Reading an antibody interface on an anti-sigma factor antagonist, one mutant at a time

The target is an anti-sigma factor antagonist from Acidobacteriota, possibly one domain of a longer protein. Proteins of this family help control transcription by binding anti-sigma factors.

Target sequence: MLEIQTRRVEPDIVVLEIAGKITLGRESKELEWATENLVREQQKKIIFDLTGVTRIDSTGVGIIVMSAAQVKNSGGELRVAGAMGHVEQVLRLSSVDKLVALHPSATAAATGF

The binder is an antibody Fv, a heavy-chain and a light-chain variable domain, with residues numbered sequentially along each chain.

Starting binder sequence: VH: DVQLQESGPSLVKPSQTLSLTCSVTGDSVSKLRNSWIRKFPGNRLEYMGYVAPSGVTTYNPSLKSRISITRDTSKNQYYLDLNSVTTEDTATYYCANRGTIYWGQGTLVTVSA VL: DIVLTQSPATLSVTPGNSVSLSCRASQSVSNRLHWYQQKSHESPRLLIKFASNLESGIPSRFSGSGSGTDFTLSINSVETEDFGMYFCQQSVIAPNTFGGGTKLEIK

Folding the sequences together gives this model.
Amino acid sequence: MLEIQTRRVEPDIVVLEIAGKITLGRESKELEWATENLVREQQKKIIFDLTGVTRIDSTGVGIIVMSAAQVKNSGGELRVAGAMGHVEQVLRLSSVDKLVALHPSATAAATGF
Amino acid sequence: DVQLQESGPSLVKPSQTLSLTCSVTGDSVSKLRNSWIRKFPGNRLEYMGYVAPSGVTTYNPSLKSRISITRDTSKNQYYLDLNSVTTEDTATYYCANRGTIYWGQGTLVTVSA
Amino acid sequence: DIVLTQSPATLSVTPGNSVSLSCRASQSVSNRLHWYQQKSHESPRLLIKFASNLESGIPSRFSGSGSGTDFTLSINSVETEDFGMYFCQQSVIAPNTFGGGTKLEIK
Repeated sequence: MLEIQTRRVEPDIVVLEIAGKITLGRESKELEWATENLVREQQKKIIFDLTGVTRIDSTGVGIIVMSAAQVKNSGGELRVAGAMGHVEQVLRLSSVDKLVALHPSATAAATGF
Repeated sequence: DVQLQESGPSLVKPSQTLSLTCSVTGDSVSKLRNSWIRKFPGNRLEYMGYVAPSGVTTYNPSLKSRISITRDTSKNQYYLDLNSVTTEDTATYYCANRGTIYWGQGTLVTVSA
Repeated sequence: DIVLTQSPATLSVTPGNSVSLSCRASQSVSNRLHWYQQKSHESPRLLIKFASNLESGIPSRFSGSGSGTDFTLSINSVETEDFGMYFCQQSVIAPNTFGGGTKLEIK
């Protein structure tokens, strides 16, 4: 099960607090759609907070990469925060850290954003 | 599956602090968005706030600095403190998590002299 | 805050008939609009998530539609256990907000 909650860090940062599993299925589409909506609304500074994520597969990795590209194409930047353990390992082994900044927390990711 | 149960006083005097506990089983509070929601007489629901998996809290501005939500991961519990209550705070208080799919049974708190 | 306006406030229906409940948002909530049922003396129960996704264990007579600002919960062939309160809730940005509710009652 995947949960997504959106909050703001003033003046212009949007944090998506993500919990559960980012794996193949309809629920992973929700993350894609949430990102698309933020881009449509001209949000330029987006943080995916993965602290609550317990599992990610290749589909989830693909969603993060595609989301980062979509935000970049709109003139913004996507940062990833809070990935730990298995999730962090998967992201680093997939070289996501070469494409998207990985931060220990959303607070760290927001600093200098 | 996740189960939640509220506990705490059913009667609180004006100007005191309302303190409630939500006991959680079936998943760790460290991986869930843990929320408090209240229902006023007349069936109006208010989302009071939450503590995210990251530990970041987000509160309804209508409650300003009166509200505090905390958690204890070792006890698998989270808490609501609402300061300086008035009779307008009389409501049924619910804890809820995992995208507000799982709810406690609710506890009626009456604020009366 | 995003205001959700539900209409009608009260809806009287004979069991077996179908109904639609409206929720209108003060600004776009995309598809991040959810529907809850709350019967007397019970906790709210999630029916529909993300405008149209039926929650596990919810009867198929419930369905949801809409996006943006205009959403509908439909109940095909209302049963006696369906009477109670229905709330919409948005989760597009904090603070999450609920609509004022629609009471579904027996005609």

The site combines one face of a target helix, from Arg26 to Glu41, with a strand running from Leu2 to Arg7 and nearby loops around Met1 and Thr51 to Thr54. It is rich in charge: Glu3, Glu17, Glu27, Glu30 and Glu41 are acidic, while Arg7 and Arg26 are basic. In the starting model, heavy-chain Arg33 pairs with Glu3, light-chain Lys49 pairs with Glu27, and light-chain Phe50 lies against Glu30. All structures here are modeled, and every effect on binding is a computed estimate that no experiment has tested. Each mutant is compared with the incumbent, the best design so far.

The first mutant carries light-chain p.Ser30Lys + p.Ser91Met + p.Val92Ile. In the incumbent, Ser30 hydrogen-bonds to target Asn37, Ser91 grazes Gln5 and Thr6, and the backbone of Val92 hydrogen-bonds to Thr6. Verdict: strongly destabilizing for predicted binding, so the incumbent stays. Lys30 now only rests against Asn37, Met91 gains little, and Ile92 keeps its backbone bond. The salt bridge from Lys49 to Glu27 also disappears, which may contribute, though the three mutations cannot be separated.

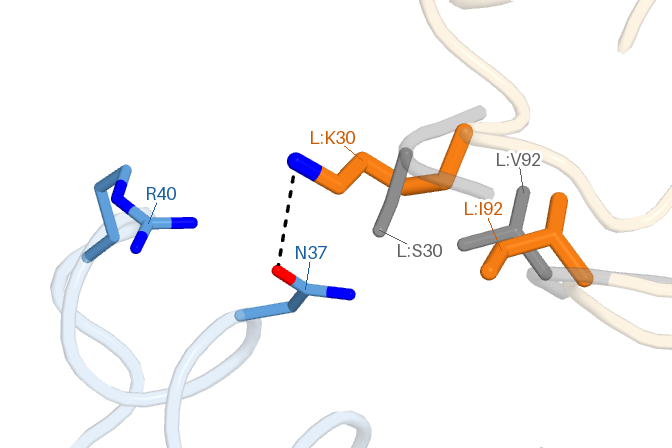
Light-chain p.Ser30Lys and p.Val92Ile near target Asn37 and Arg40, with the old side chains gray, the new ones orange and the target blue. Here and below, any dashes link polar atoms that lie close in one sampled model; the description keeps to bonds found in a majority of the models.

Next come heavy-chain p.Ser54Asn + light-chain p.Ser30Thr. Ser54 sits in CDR-H2 against target Thr51, and Ser30 again bonds to Asn37. Swapped into the incumbent, the pair is predicted to impair binding severely, and it is set aside. The model finds no reliable placement for this mutant, so its contacts cannot explain the result or say which mutation matters more.

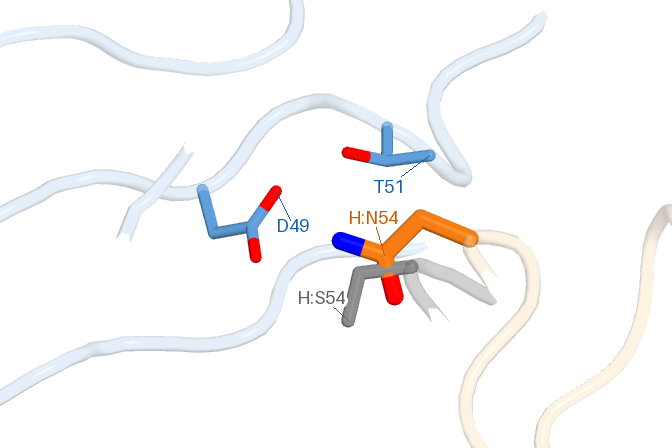
Heavy-chain p.Ser54Asn laid onto the earlier design's pose, near target Asp49 and Thr51.

The next mutant joins heavy-chain p.Thr58Ser + light-chain p.Asn96Gly. Thr58 only brushes target Arg7, whereas Asn96, in CDR-L3, hydrogen-bonds to Gln5. If this pair is introduced, predicted binding weakens greatly, and the incumbent holds. Gly96 has no side chain with which to replace the bond to Gln5, a likely part of the cost. Light-chain Lys49 also loses Glu27, so the blame cannot be assigned to one position.

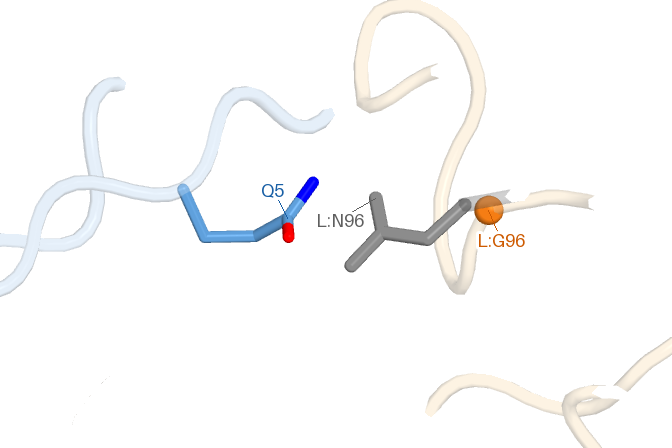
Light-chain p.Asn96Gly near target Gln5.

Now consider heavy-chain p.Arg33Lys + p.Pro53Leu with light-chain p.Phe50Arg. Arg33 packs against target Glu3 and Gln5, pairing with the first and hydrogen-bonding to the second; Pro53 lies on Thr51 and Gly52, and Phe50 on Glu30. Verdict: strongly destabilizing for predicted binding; the incumbent is unchanged. Lys33 keeps both polar contacts but loses the packing, Leu53 shifts toward Ala19, and Arg50 gains a salt bridge with Glu30. Meanwhile heavy-chain Lys31 lets go of Thr51 and Thr54, and light-chain Lys49 of Glu27. One new salt bridge apparently does not repay these losses.

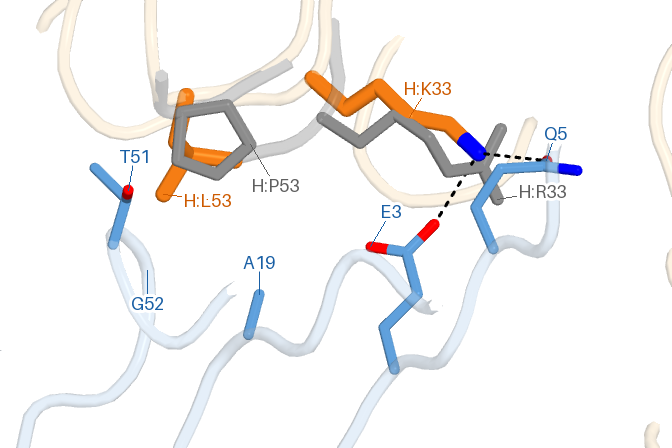
Heavy-chain p.Arg33Lys and p.Pro53Leu near target Glu3, Gln5, Ala19, Thr51 and Gly52.

Three CDR loop positions return in light-chain p.Ser30Asn + p.Ser91Asn + p.Val92Lys. As before, Ser30 bonds to target Asn37, Ser91 makes only slight contact, and Val92 uses its backbone to hold Thr6. Swapped into the incumbent, the trio is predicted to boost binding, and this mutant becomes the new incumbent. Asn30 packs on Asn37 and hydrogen-bonds to Glu41, Asn91 reaches the backbone of Ile4, and Lys92 forms a salt bridge with Glu41. A positive charge beside an acidic residue is a plausible source of gain, but the three mutations share the credit.

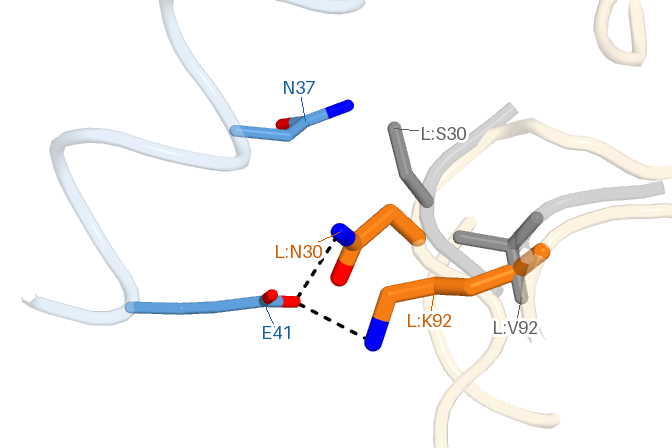
Light-chain p.Ser30Asn and p.Val92Lys near target Asn37 and Glu41.

Attention moves to heavy-chain p.Arg33Tyr + p.Ala52Lys + p.Pro53Asn. Arg33 now pairs with both target Glu3 and Glu17, Ala52 lies loosely near Glu17, and Pro53 packs on Thr51 and Gly52. If these mutations are introduced, predicted binding weakens greatly, and the incumbent remains. No trustworthy pose emerges. Tyrosine is neutral and cannot replace the arginine's salt bridges, which probably hurts, but the separate effects stay unresolved.

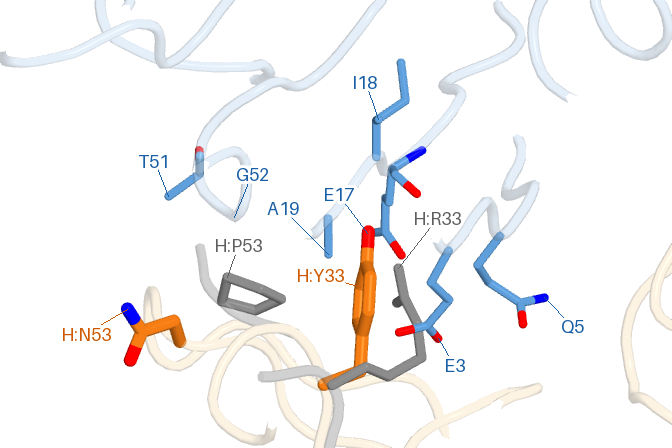
Heavy-chain p.Arg33Tyr and p.Pro53Asn laid onto the earlier design's pose, near target Glu3, Gln5, Glu17, Ile18, Ala19, Thr51 and Gly52.

A single mutation follows, light-chain p.Leu54Ser. Leu54 is in CDR-L2 and makes slight contact with target Arg26. Verdict: about neutral for predicted binding, so the incumbent is kept. Ser54 touches Arg26 just as lightly, which suggests that a greasy side chain earns little here.

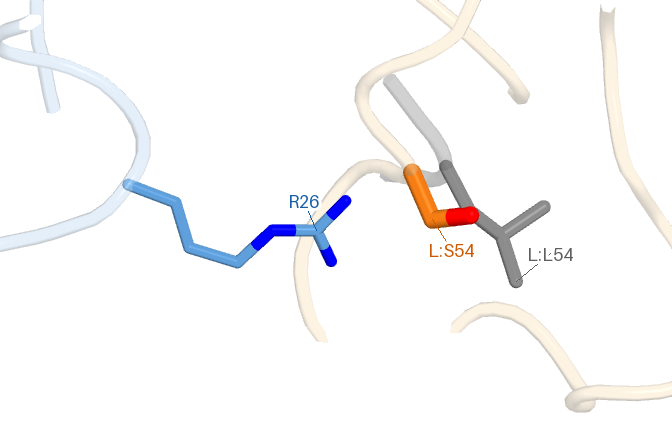
Light-chain p.Leu54Ser near target Arg26.

Another single mutation is light-chain p.Ala94Leu. Ala94, in CDR-L3, has no steady contact with the target. Swapped into the incumbent, the change is predicted to improve binding, and the mutant takes over as incumbent. Leu94 packs against Arg7, and Phe50 gains contact with Ile4. The larger hydrophobic side chain probably covers surface that alanine is too small to reach; because it is the only mutation, the gain belongs to it.

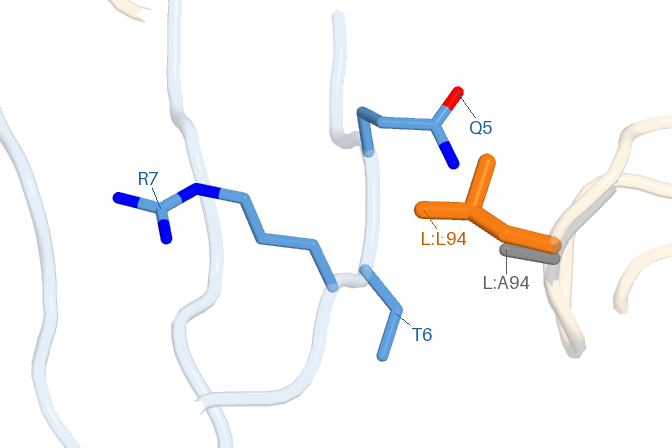
Light-chain p.Ala94Leu near target Gln5, Thr6 and Arg7.

Heavy-chain p.Ala52Glu is also tried alone. Ala52 sits lightly beside target Glu17. If the mutation is introduced, predicted binding weakens greatly, and the incumbent stands. The model again gives no dependable pose. Glutamate brings a negative charge toward Glu17, so repulsion is likely, though the earlier failure with Lys52, among other mutations, hints that charge may not be the whole story.

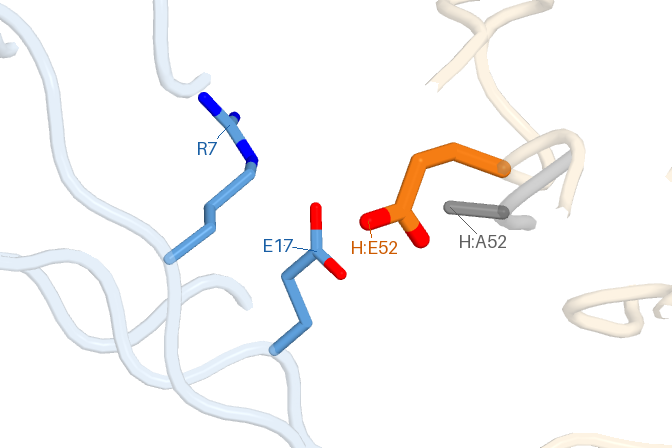
Heavy-chain p.Ala52Glu laid onto the earlier design's pose, near target Arg7 and Glu17.

The next mutant has light-chain p.Asn91Tyr + p.Lys92Phe. Asn91 hydrogen-bonds to the backbone of target Ile4, and Lys92 pairs with Glu41. Verdict: destabilizing for predicted binding; the incumbent is retained. Tyr91 bonds to Gln5 through its backbone, while Phe92 merely skims Thr6, Arg8 and Glu41. Phenylalanine has no charge to offer Glu41, a probable part of the loss, and hydrogen bonds from light-chain Asn31, Arg32 and Lys49 vanish too.

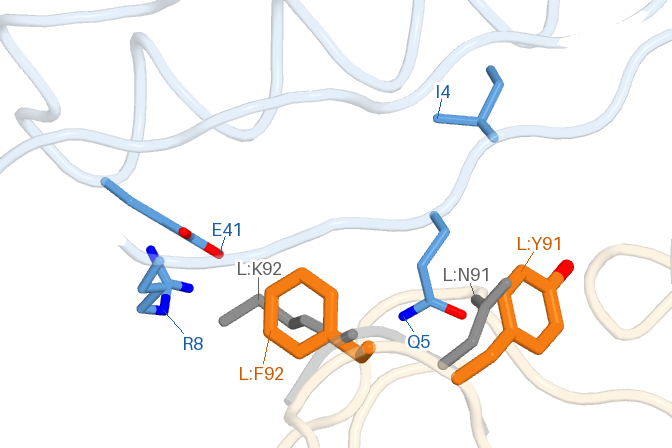
Light-chain p.Asn91Tyr and p.Lys92Phe near target Ile4, Gln5, Arg8 and Glu41.

Light-chain p.Asn91Lys tests position 91 alone, where Asn91 holds the backbone of target Ile4. Swapped into the incumbent, it is predicted to impair binding severely, so it is not kept. Lys91 only skims Gln5 and Thr6. Lysine probably suffers from losing the asparagine's hydrogen bond without finding an acidic partner of its own.

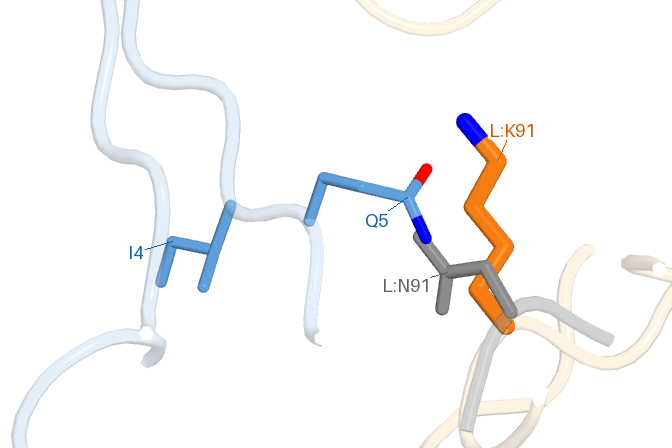
Light-chain p.Asn91Lys near target Ile4 and Gln5.

Light-chain p.Arg32Gln + p.Leu54Ser comes next. Arg32, in CDR-L1, hydrogen-bonds to target Thr6 and to the backbone of Ile4; Leu54 bonds to Arg26 through its own backbone. If the pair is introduced, predicted binding improves, and this mutant becomes the incumbent. Gln32 keeps Thr6 but gives up Ile4, and Ser54 keeps its backbone bond. Around them, Lys49 packs on Glu30, Asn53 bonds to the backbone of Arg26, and Asn91 adds a bond to Gln5. Since p.Leu54Ser alone was about neutral in an earlier background, Gln32 may matter more, but the pair does not prove it.

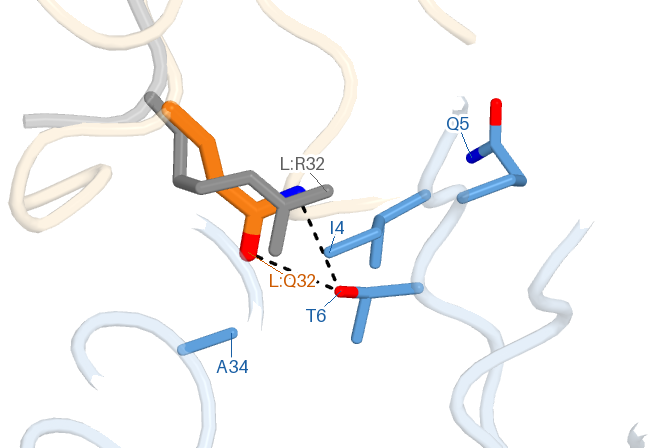
Light-chain p.Arg32Gln near target Ile4, Gln5, Thr6 and Ala34.

Heavy-chain p.Lys31Arg alters a CDR-H1 residue that packs on target Thr54 and hydrogen-bonds to the backbone of Thr51. Verdict: about neutral for predicted binding, with the incumbent unchanged. Arg31 still packs on Thr54 but loses the bond to Thr51. Both side chains are long and positive, which may be why the swap is tolerated.

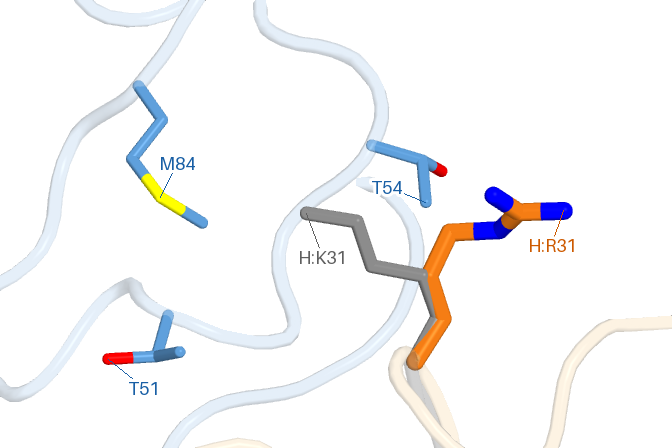
Heavy-chain p.Lys31Arg near target Thr51, Thr54 and Met84.

The next mutant combines heavy-chain p.Ile101Leu + p.Tyr102His with light-chain p.Leu94Phe. Ile101 and Tyr102 make slight contact around target Met1, while Leu94 packs on Arg7. Swapped into the incumbent, the trio is predicted to impair binding strongly, and it is dropped. Leu101 packs on Met1, but His102 finds nothing steady and Phe94 only grazes Gln5 and Thr6. Losing the cover over Arg7 is one likely cost; Gln32 and Phe50 also shift contacts, so the cause remains shared.

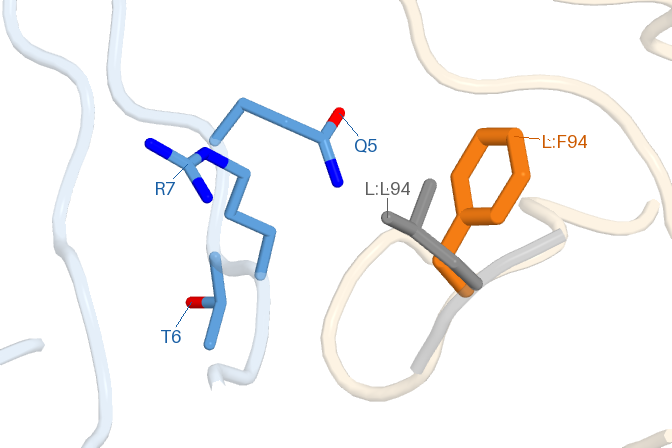
Light-chain p.Leu94Phe near target Gln5, Thr6 and Arg7.

Light-chain p.Ser54Ala + p.Asn96Ser follows. Ser54 bonds to target Arg26 through its backbone, and Asn96 to Gln5. If both are introduced, predicted binding weakens, and the incumbent holds. Ala54 keeps its bond, as a backbone contact can survive a side-chain change. Ser96 loses Gln5, perhaps because its side chain is shorter, and contacts from Asn91 and Lys92 to Thr6 also go.

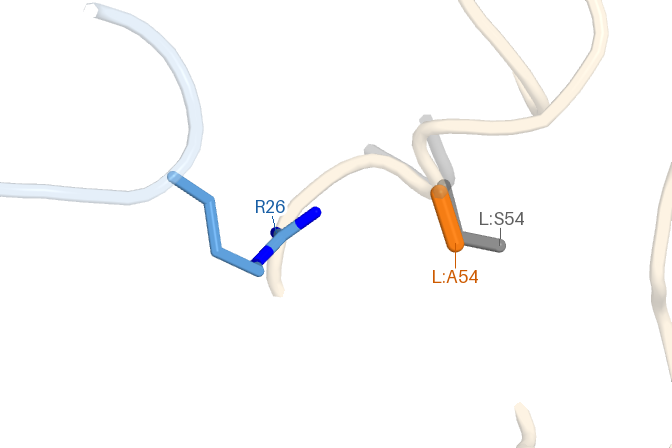
Light-chain p.Ser54Ala near target Arg26.

Heavy-chain p.Lys31Gly + p.Arg98Gln joins light-chain p.Phe50Tyr. Lys31 holds target Thr51 and Thr54, Arg98 packs on Met1, and Phe50 spans Ile4, Glu30 and Trp33. Verdict: destabilizing for predicted binding; the incumbent stays. Gly31 and Gln98 make only slight contact, and Tyr50 keeps Glu30 but not Ile4 or Trp33. Lost side-chain bulk at position 31 is a reasonable contributor, but the three effects are not separated.

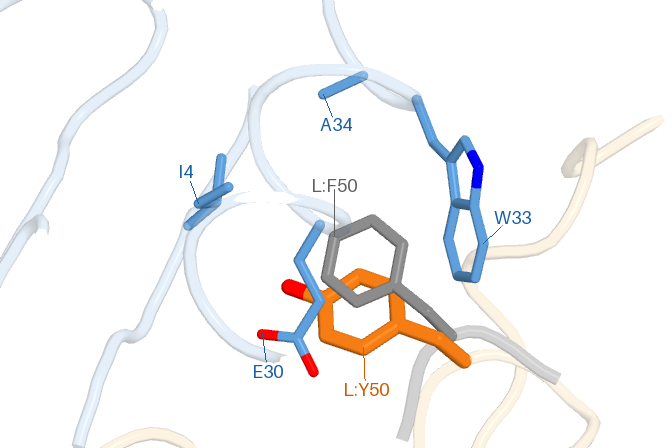
Light-chain p.Phe50Tyr near target Ile4, Glu30, Trp33 and Ala34.

In light-chain p.Leu94Trp + p.Asn96Leu, the starting contacts are Leu94 on target Arg7 and the hydrogen bond from Asn96 to Gln5. Swapped into the incumbent, the pair is predicted to impair binding severely, so it is rejected. Trp94 has no steady contact, and Leu96 packs on Gln5 without a hydrogen bond. Leucine cannot meet the polar group as asparagine does, a likely handicap, though Trp94 may cost as much.

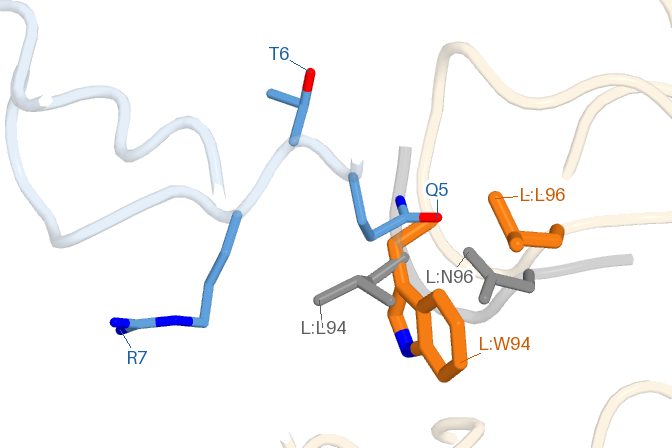
Light-chain p.Leu94Trp and p.Asn96Leu near target Gln5, Thr6 and Arg7.

Light-chain p.Ser56Ile changes a CDR-L2 residue that lightly touches target Arg26. If it is introduced, predicted binding stays about the same, and the incumbent is kept. Ile56 makes no steady contact, in keeping with a position at the margin of the interface.

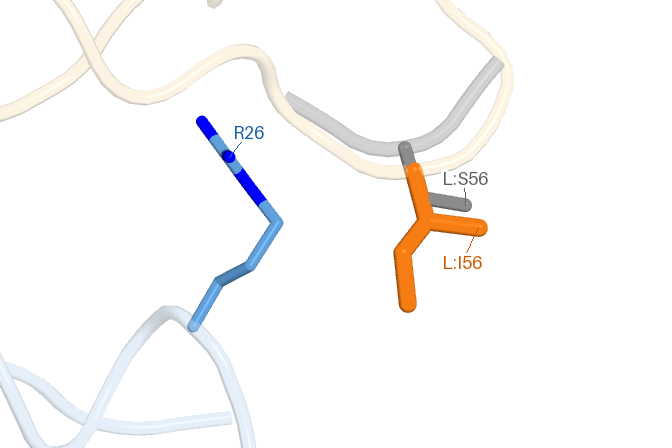
Light-chain p.Ser56Ile near target Arg26.

The overall best is therefore the mutant that gained p.Arg32Gln + p.Leu54Ser. Relative to the starting binder it carries six mutations, all light-chain: p.Ser30Asn, p.Arg32Gln, p.Leu54Ser, p.Ser91Asn, p.Val92Lys and p.Ala94Leu. Its predicted binding is far better than the start's, and its modeled interface is confident.

Final binder sequence: VH: DVQLQESGPSLVKPSQTLSLTCSVTGDSVSKLRNSWIRKFPGNRLEYMGYVAPSGVTTYNPSLKSRISITRDTSKNQYYLDLNSVTTEDTATYYCANRGTIYWGQGTLVTVSA VL: DIVLTQSPATLSVTPGNSVSLSCRASQSVNNQLHWYQQKSHESPRLLIKFASNSESGIPSRFSGSGSGTDFTLSINSVETEDFGMYFCQQNKILPNTFGGGTKLEIK

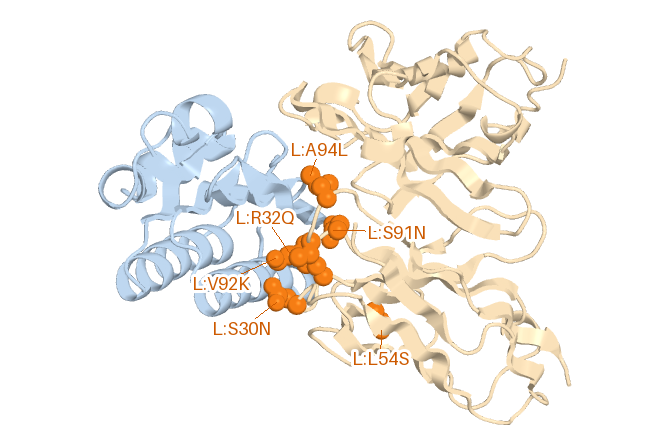
The whole final complex, with the target pale blue, the binder pale orange and the side chains that differ from the start shown as orange spheres.

What does this target want from a binder? The predictions favor positive side chains set against its acidic residues: heavy-chain Arg33 at Glu3 and Glu17, light-chain Lys49 at Glu27 and Glu30, and light-chain Lys92 at Glu41. Both replacements of Arg33 fail, though always alongside other mutations. Near the strand, compact polar side chains suit light-chain positions 91 and 96. Asn91 has the clearer support, since lysine fails there alone; glycine, serine and leucine at 96 all lose, but in combinations. Asn30 and Gln32 appear in winning mutants whose credit is shared.

Hydrophobic side chains pay where they cover something. Leu94 over Arg7 is the best-isolated gain, and phenylalanine or tryptophan there appears only in losing combinations. Phe50 is best left alone on present evidence, as is heavy-chain Pro53, with the same doubt. Heavy-chain position 31 accepts either long positive residue, while light-chain positions 54 and 56 tolerate change and offer little. The predictions advise against a negative charge at heavy-chain position 52, beside Glu17, and against giving up an existing polar contact for bulk or charge that has no partner.